Our target was the gamma subunit of dissimilatory sulfite reductase, a small protein of microbial sulfur metabolism.

Target sequence: MAEIVVGDRHIPLDEDGFLEDASMWDVEVANFLAKTEEVELTDEHWEIINYLRKYYEDFNVAPPVRRMVKDSHRDLQTIYALFPSGPGKGACKIAGLPKPTGCV

Starting minibinder, 76 residues: SKEKEKEAYEKNKDEIEEFAEEFLKKAIKKGVLDDERKLMLEIDKFLSELMEKYNEYFADALEKKIKERVEKYKNQ

Modelled complex:
Amino acid sequence: MAEIVVGDRHIPLDEDGFLEDASMWDVEVANFLAKTEEVELTDEHWEIINYLRKYYEDFNVAPPVRRMVKDSHRDLQTIYALFPSGPGKGACKIAGLPKPTGCV
Amino acid sequence: SKEKEKEAYEKNKDEIEEFAEEFLKKAIKKGVLDDERKLMLEIDKFLSELMEKYNEYFADALEKKIKERVEKYKNQ
Repeated sequence: MAEIVVGDRHIPLDEDGFLEDASMWDVEVANFLAKTEEVELTDEHWEIINYLRKYYEDFNVAPPVRRMVKDSHRDLQTIYALFPSGPGKGACKIAGLPKPTGCV
Repeated sequence: SKEKEKEAYEKNKDEIEEFAEEFLKKAIKKGVLDDERKLMLEIDKFLSELMEKYNEYFADALEKKIKERVEKYKNQ
């Protein structure tokens, strides 16, 4: 099983690069994951990341893509502009969430 | 916008009504109509697939019809 080292921490990832334990996520982990995808996190990125984390805290699943679009007030094209790997492999991964339910 | 949502409905009326009926039948079979959280998630998943295939305005129009049909079914 793959892992990353962020600071002194060994953080397990699944085979697709997602965190296995969302509670191990923090700003350092987010920046590390964003750099692996050549994304520099701006305030607009953080608005989406914070929304995703809050949704997960409330519902224990990642939001389906439509819910992300509606609640963030951003269309899908804008989300892909911010996260070129998309709402799942990009935004949810960087936010430390499991794969979105709608990806299955 | 509401104007683009109405336009999407008018252009795609038959197809939207068919998708709404399809969703209702599946939701009944899955037994999710009595659990508001499960119902909301199923709606969002169904619409997410169709939004990517069509567009957001189609999904908005379809969501309205899904909710109307679910409400009618629950009140009969």

The site on the target combined nonpolar residues, including Phe59, Val61, Pro64, Val65 and Leu76, with the positively charged Arg66, Arg67 and Lys70. The binder met it with its second and third helices. Every structure and outcome here was computed rather than measured, with each effect judged by comparing predicted interfaces.

## Step 1: L41F

When L41F was introduced into the starting binder, predicted binding improved. In helix 2, leucine had rested against the target's Pro64, whereas phenylalanine reached Val61 too, probably covering this nonpolar patch more fully. This became the running best.

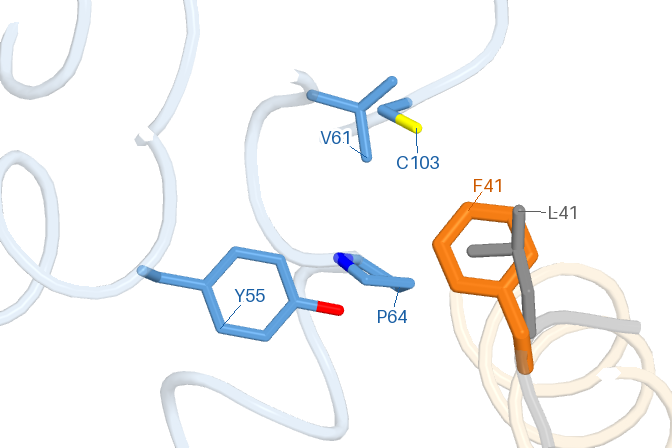
L41F, with the old side chain gray, the new one orange, and target residues Tyr55, Val61, Pro64 and Cys103 blue. Here and below, any dashes link polar atoms that lie close in one sampled model; some don't hold up in repeat predictions, and the text doesn't count them.

## Step 2: D60N

The modeled complex suggested that D60N loosened binding. The helix 3 aspartate had formed salt bridges with target Arg66 and Lys70, while neutral asparagine made only a hydrogen bond to Arg66. Binder Glu63 picked up Lys70, apparently without making up the loss, and the change was dropped.

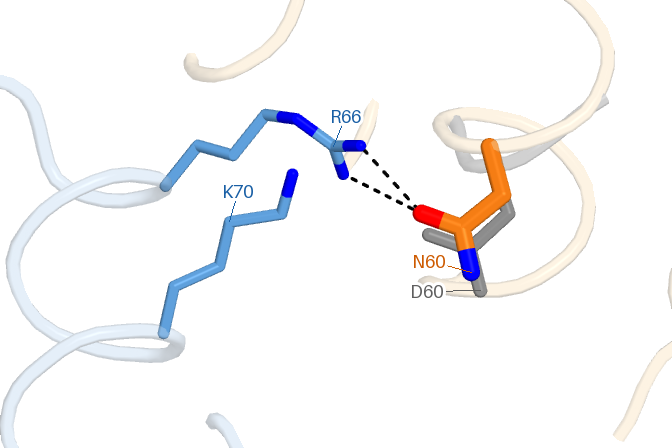
D60N beside target Arg66 and Lys70.

## Step 3: K53A, A59I, D60N, K65Q

For predicted binding, combining K53A, A59I, D60N and K65Q was about neutral. Binder positions 53 and 65 had no lasting target contact, Ile59 leaned on target Arg66 as alanine had, and position 60 again lost its salt bridges. The other changes may have offset D60N, but the set was not kept.

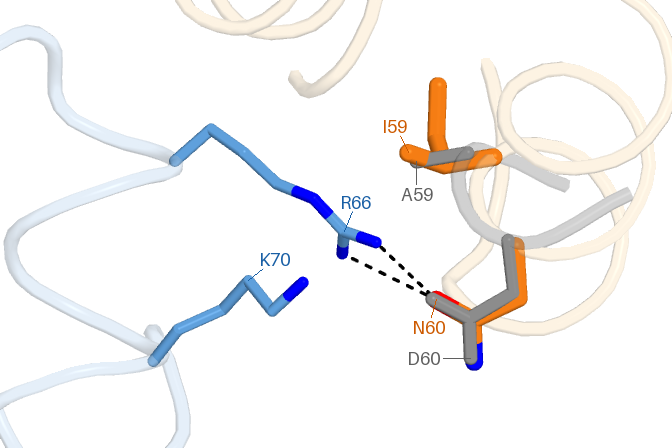
D60N and A59I near target Arg66 and Lys70.

## Step 4: E49P

The E49P variant was predicted to perform worse than the running best. Neither side chain steadily touched the target, but the binder shifted: its Phe41 left target Pro64, and its Ser48 lost a hydrogen bond to target Val65. Proline may have disturbed helix 2 in this particular sequence.

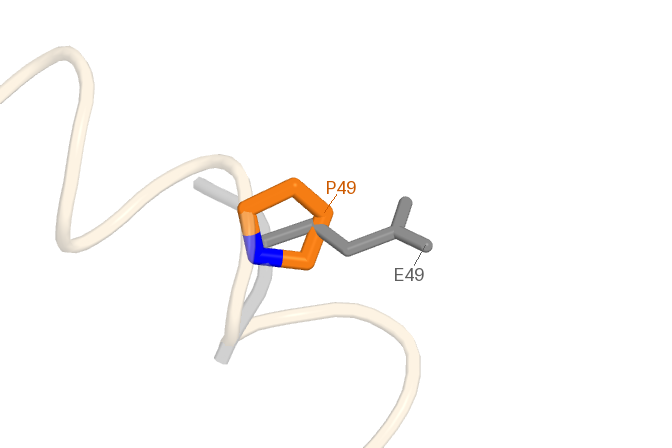
E49P, with the old binder laid onto the new pose.

## Step 5: K45M

The computed outcome of K45M was essentially no change. Lysine in helix 2 had grazed target Pro64, and methionine settled against both Pro64 and Gly102. The added contact brought no evident benefit, so lysine stayed.

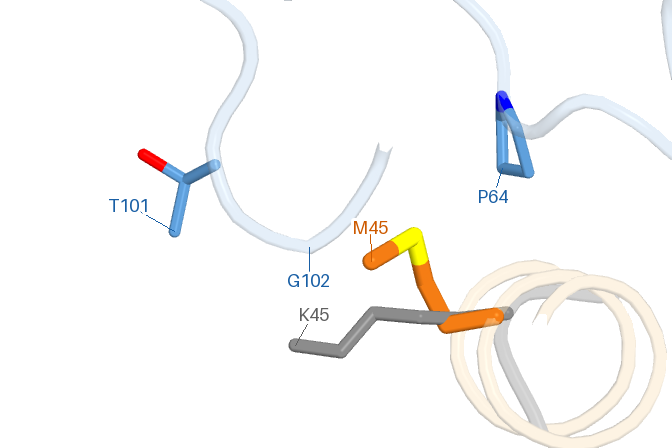
K45M beside target Pro64, Thr101 and Gly102.

## Step 6: L47H, E52D, E56D, E63R

When L47H, E52D, E56D and E63R were introduced, predicted binding weakened greatly, and the binder could not be placed reliably. Its Leu47 had lain against target Arg66, and its Glu63 had paired with that same arginine. Reversing that charge plausibly caused repulsion, though no single change could be blamed.

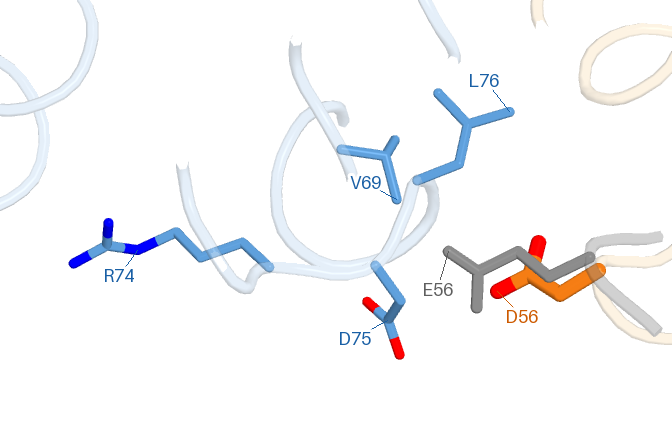
E56D, laid onto the earlier pose, near target Val69, Arg74, Asp75 and Leu76.

## Step 7: F41V

The modeled complex suggested that F41V loosened binding sharply. Phenylalanine had covered target Val61 and Pro64, but valine only brushed Tyr55 and Pro64. Together with the first step, this suggested that the patch favored a large nonpolar side chain.

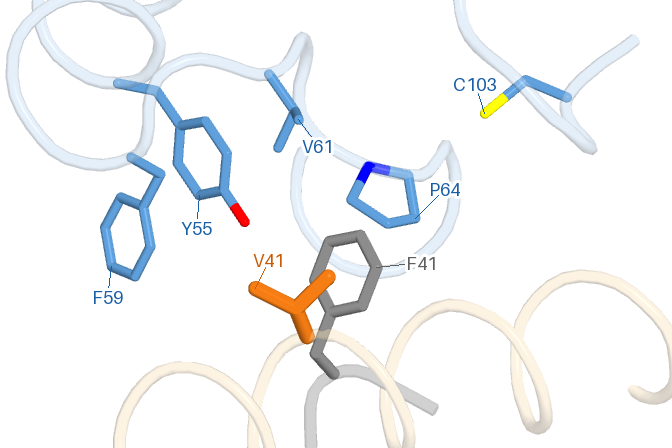
F41V among target Tyr55, Phe59, Val61 and Pro64.

## Step 8: F41I, L50K, A59I, D60N

For predicted binding, F41I with L50K, A59I and D60N was highly detrimental, leaving no dependable pose. The binder gave up both the ring on target Val61 and Pro64 and an acid facing Arg66 and Lys70. Either loss may have contributed.

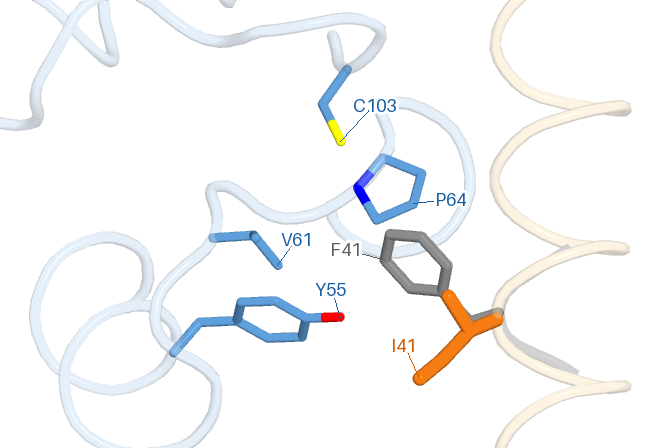
F41I, laid onto the earlier pose, near target Val61 and Pro64.

## Step 9: D44T, E56H, D60Q, E63D

The variant carrying D44T, E56H, D60Q and E63D was predicted to perform far worse, and its placement was uncertain. Binder Asp44, Asp60 and Glu63 had supplied the salt bridges to the target's basic cluster. Neutralizing two and shortening the third probably undermined that pairing.

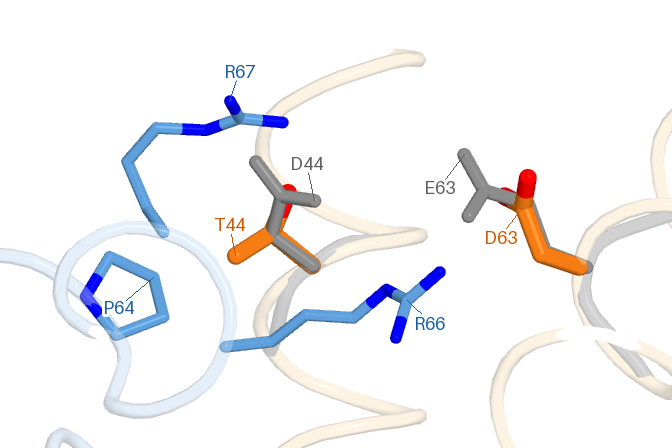
D44T and E63D, laid onto the earlier pose, near target Pro64, Arg66 and Arg67.

## Step 10: E52D

The computed outcome of E52D was a loss. The helix 2 glutamate had only skimmed target Val65, Leu76 and Tyr80, and aspartate held no steady contact at all. Binder Met51 also came away from target Val65. Since charge was preserved, reach seemed to matter.

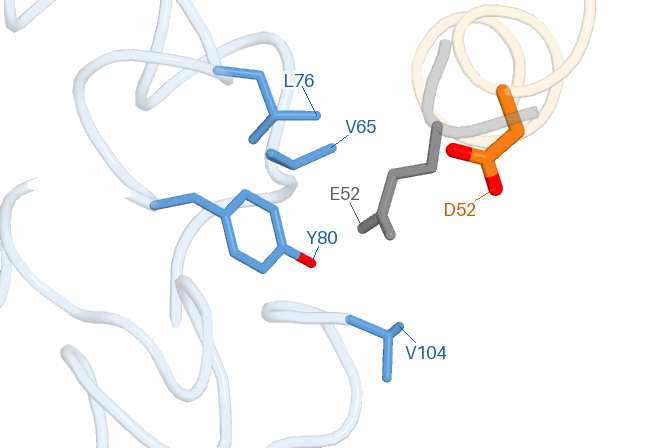
E52D near target Val65, Leu76, Tyr80 and Val104.

## Step 11: K45F

When K45F was introduced, predicted binding weakened. Phenylalanine, like lysine, made only glancing contact with target Pro64, so the contacts did not explain the loss.

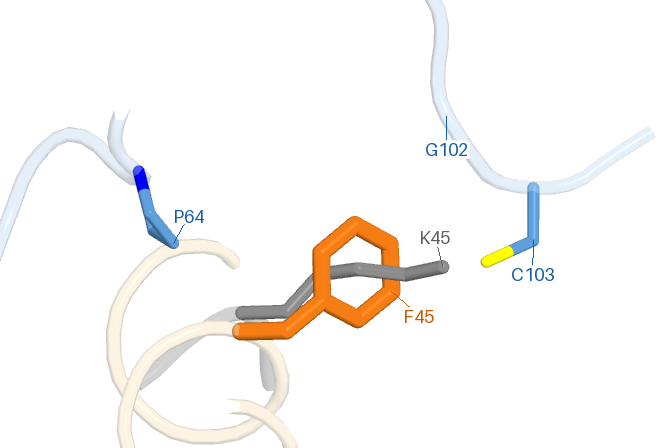
K45F beside target Pro64, Gly102 and Cys103.

## Step 12: D44N, M51Y

Modeling suggested that D44N with M51Y loosened binding greatly, with no trustworthy pose. Binder Asp44 had formed a salt bridge with target Arg67, and binder Met51 had fitted against target Val65 and Arg66. The lost charge, the bulkier ring or both could have been responsible.

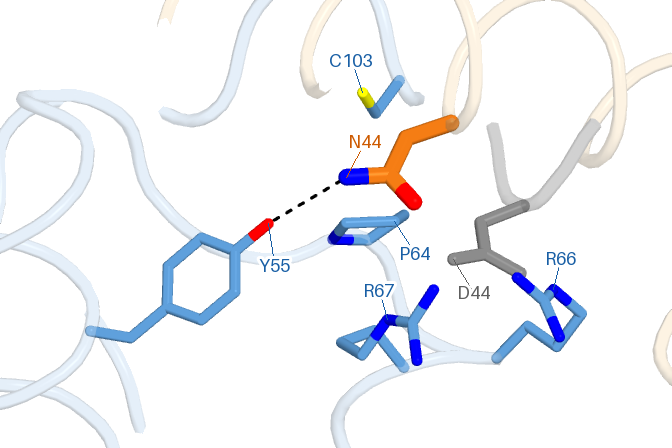
D44N near target Pro64, Arg66 and Arg67.

## Step 13: M40E, A59I

For predicted binding, M40E with A59I was beneficial. Methionine in helix 2 had made no stable target contact, but glutamate formed a salt bridge with target Arg67. In helix 3, isoleucine kept alanine's contact with target Arg66. Meanwhile, target Lys70 switched partners from binder Asp60 to Glu63. The added bridge was a plausible cause, although neither change was tested alone. Both joined Phe41 in the running best.

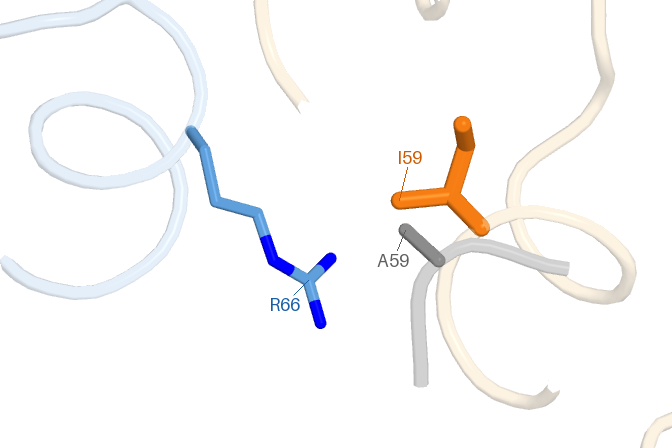
A59I beside target Arg66.

## Step 14: F41S, S48M, E52D, D60A

The variant with F41S, S48M, E52D and D60A was predicted to perform far worse and found no reliable pose. It removed the ring on target Pro64, the hydroxyl bonded to the backbone of target Val65 and Arg66, and an acid paired with Arg66. It also shortened binder Glu52, which by now hydrogen-bonded to target Tyr80. These effects could not be separated.

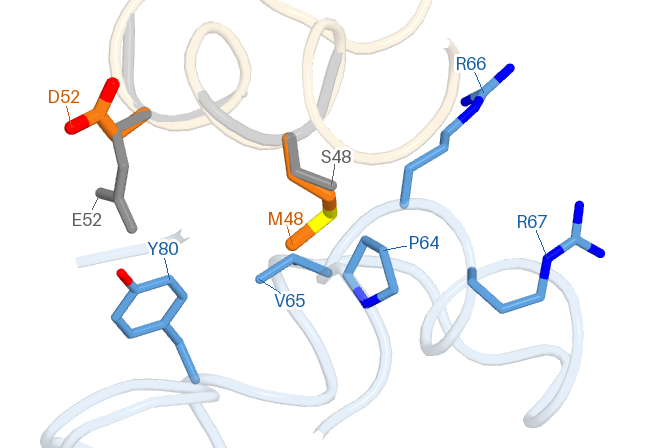
S48M and E52D, laid onto the earlier pose, near target Val65, Arg66 and Tyr80.

## Step 15: S48D, E52L

The computed outcome of S48D with E52L was a large loss, again without a credible pose. Aspartate may have fitted poorly where serine met the target backbone, and leucine could not replace glutamate's hydrogen bond to target Tyr80.

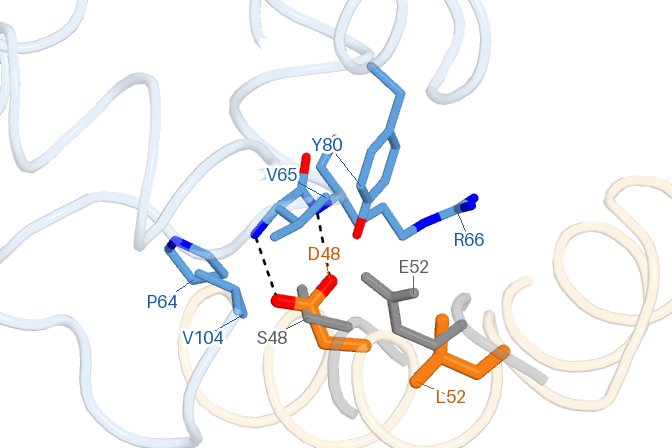
S48D and E52L near target Val65, Arg66 and Tyr80.

## Step 16: E52Y

When E52Y was introduced, predicted binding was essentially unchanged. The hydrogen bond to target Tyr80 gave way to light contacts with Val65, Leu76, Tyr80 and Pro87, apparently an even trade. The running best kept its glutamate.

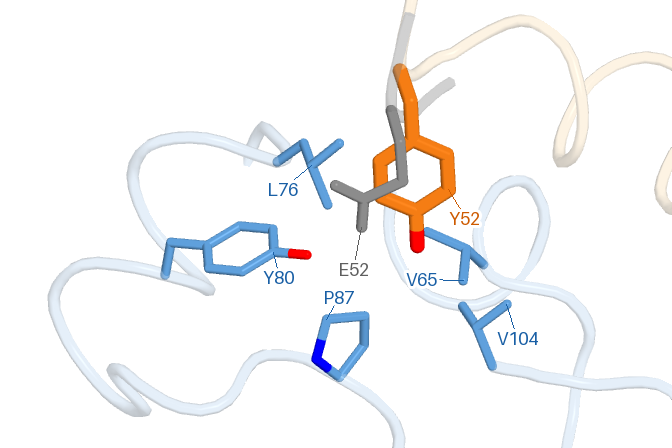
E52Y among target Val65, Leu76, Tyr80 and Pro87.

## Step 17: K2E, E49P, E52Y, D60N

The modeled complex suggested that K2E, E49P, E52Y and D60N together tightened binding. This time, binder Tyr52 nestled against target Leu76, Tyr80 and Val104 and hydrogen-bonded to Tyr80. Binder position 2 stayed out of contact, position 49 still grazed target Gly102, and position 60 traded its salt bridge with target Arg66 for a hydrogen bond.

Singly, E49P and D60N had hurt an earlier design, and E52Y had been neutral. Perhaps proline adjusted helix 2 and seated the tyrosine, but no variant isolated that effect. All four changes were carried forward.

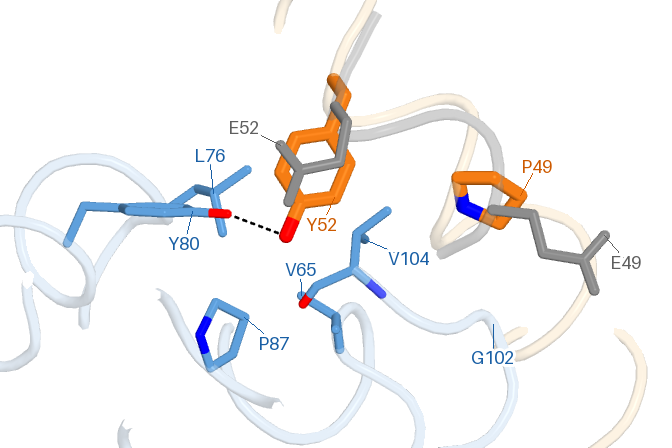
E52Y and E49P near target Leu76, Tyr80, Gly102 and Val104.

## Step 18: S48Y

The S48Y variant was predicted to perform far worse than the running best. Tyrosine reached target Val65, Leu76 and Val104 but gave up serine's hydrogen bonds to the backbone of Val65 and Arg66. Binder Tyr52 also lost target Val104, and binder Met51 lost target Val65, suggesting that the new ring crowded its neighbors.

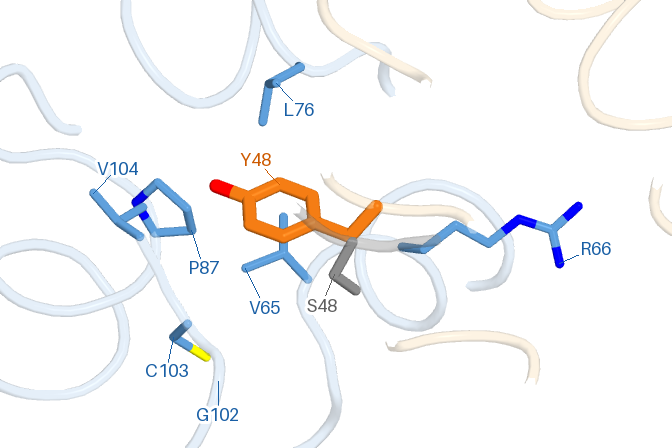
S48Y among target Val65, Arg66, Leu76 and Val104.

## What the predictions favored

The best design came from step 17. It carried K2E, M40E, L41F, E49P, E52Y, A59I and D60N, and was predicted to bind far better than the start, with a confidently modeled interface.

Final sequence: SEEKEKEAYEKNKDEIEEFAEEFLKKAIKKGVLDDERKLEFEIDKFLSPLMYKYNEYFINALEKKIKERVEKYKNQ

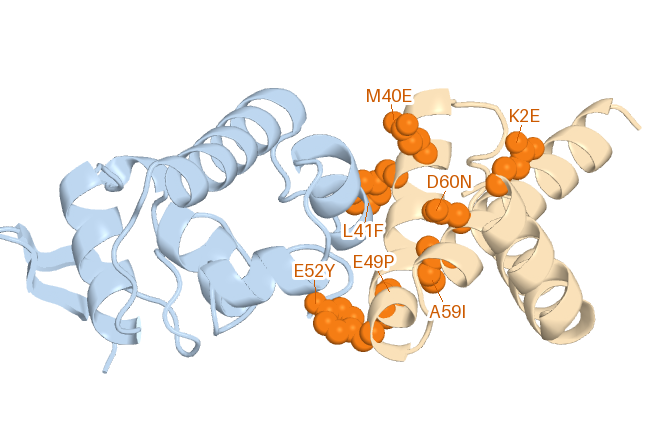
The final complex, with the target pale blue, the binder pale orange, and side chains that differ from the start as orange spheres.

Along binder helix 2, the predictions favored a large aromatic at 41 over target Val61 and Pro64, and a small serine at 48 to bond with the target backbone. Nonpolar binder residues Leu47, Met51 and Ile59 surrounded target Arg66. Tyrosine at binder position 52 suited the patch around target Tyr80, though it accompanied a gain only alongside other changes.

For the target's basic cluster, they favored acids at binder positions 40 and 44 facing Arg67, and at 63 facing Arg66 and Lys70. Asparagine at 60 was tolerated only in combination.

They argued against shrinking binder positions 41 or 52, enlarging 48, placing phenylalanine at 45, adding proline at 49 on its own, or stripping away several interface acids at once.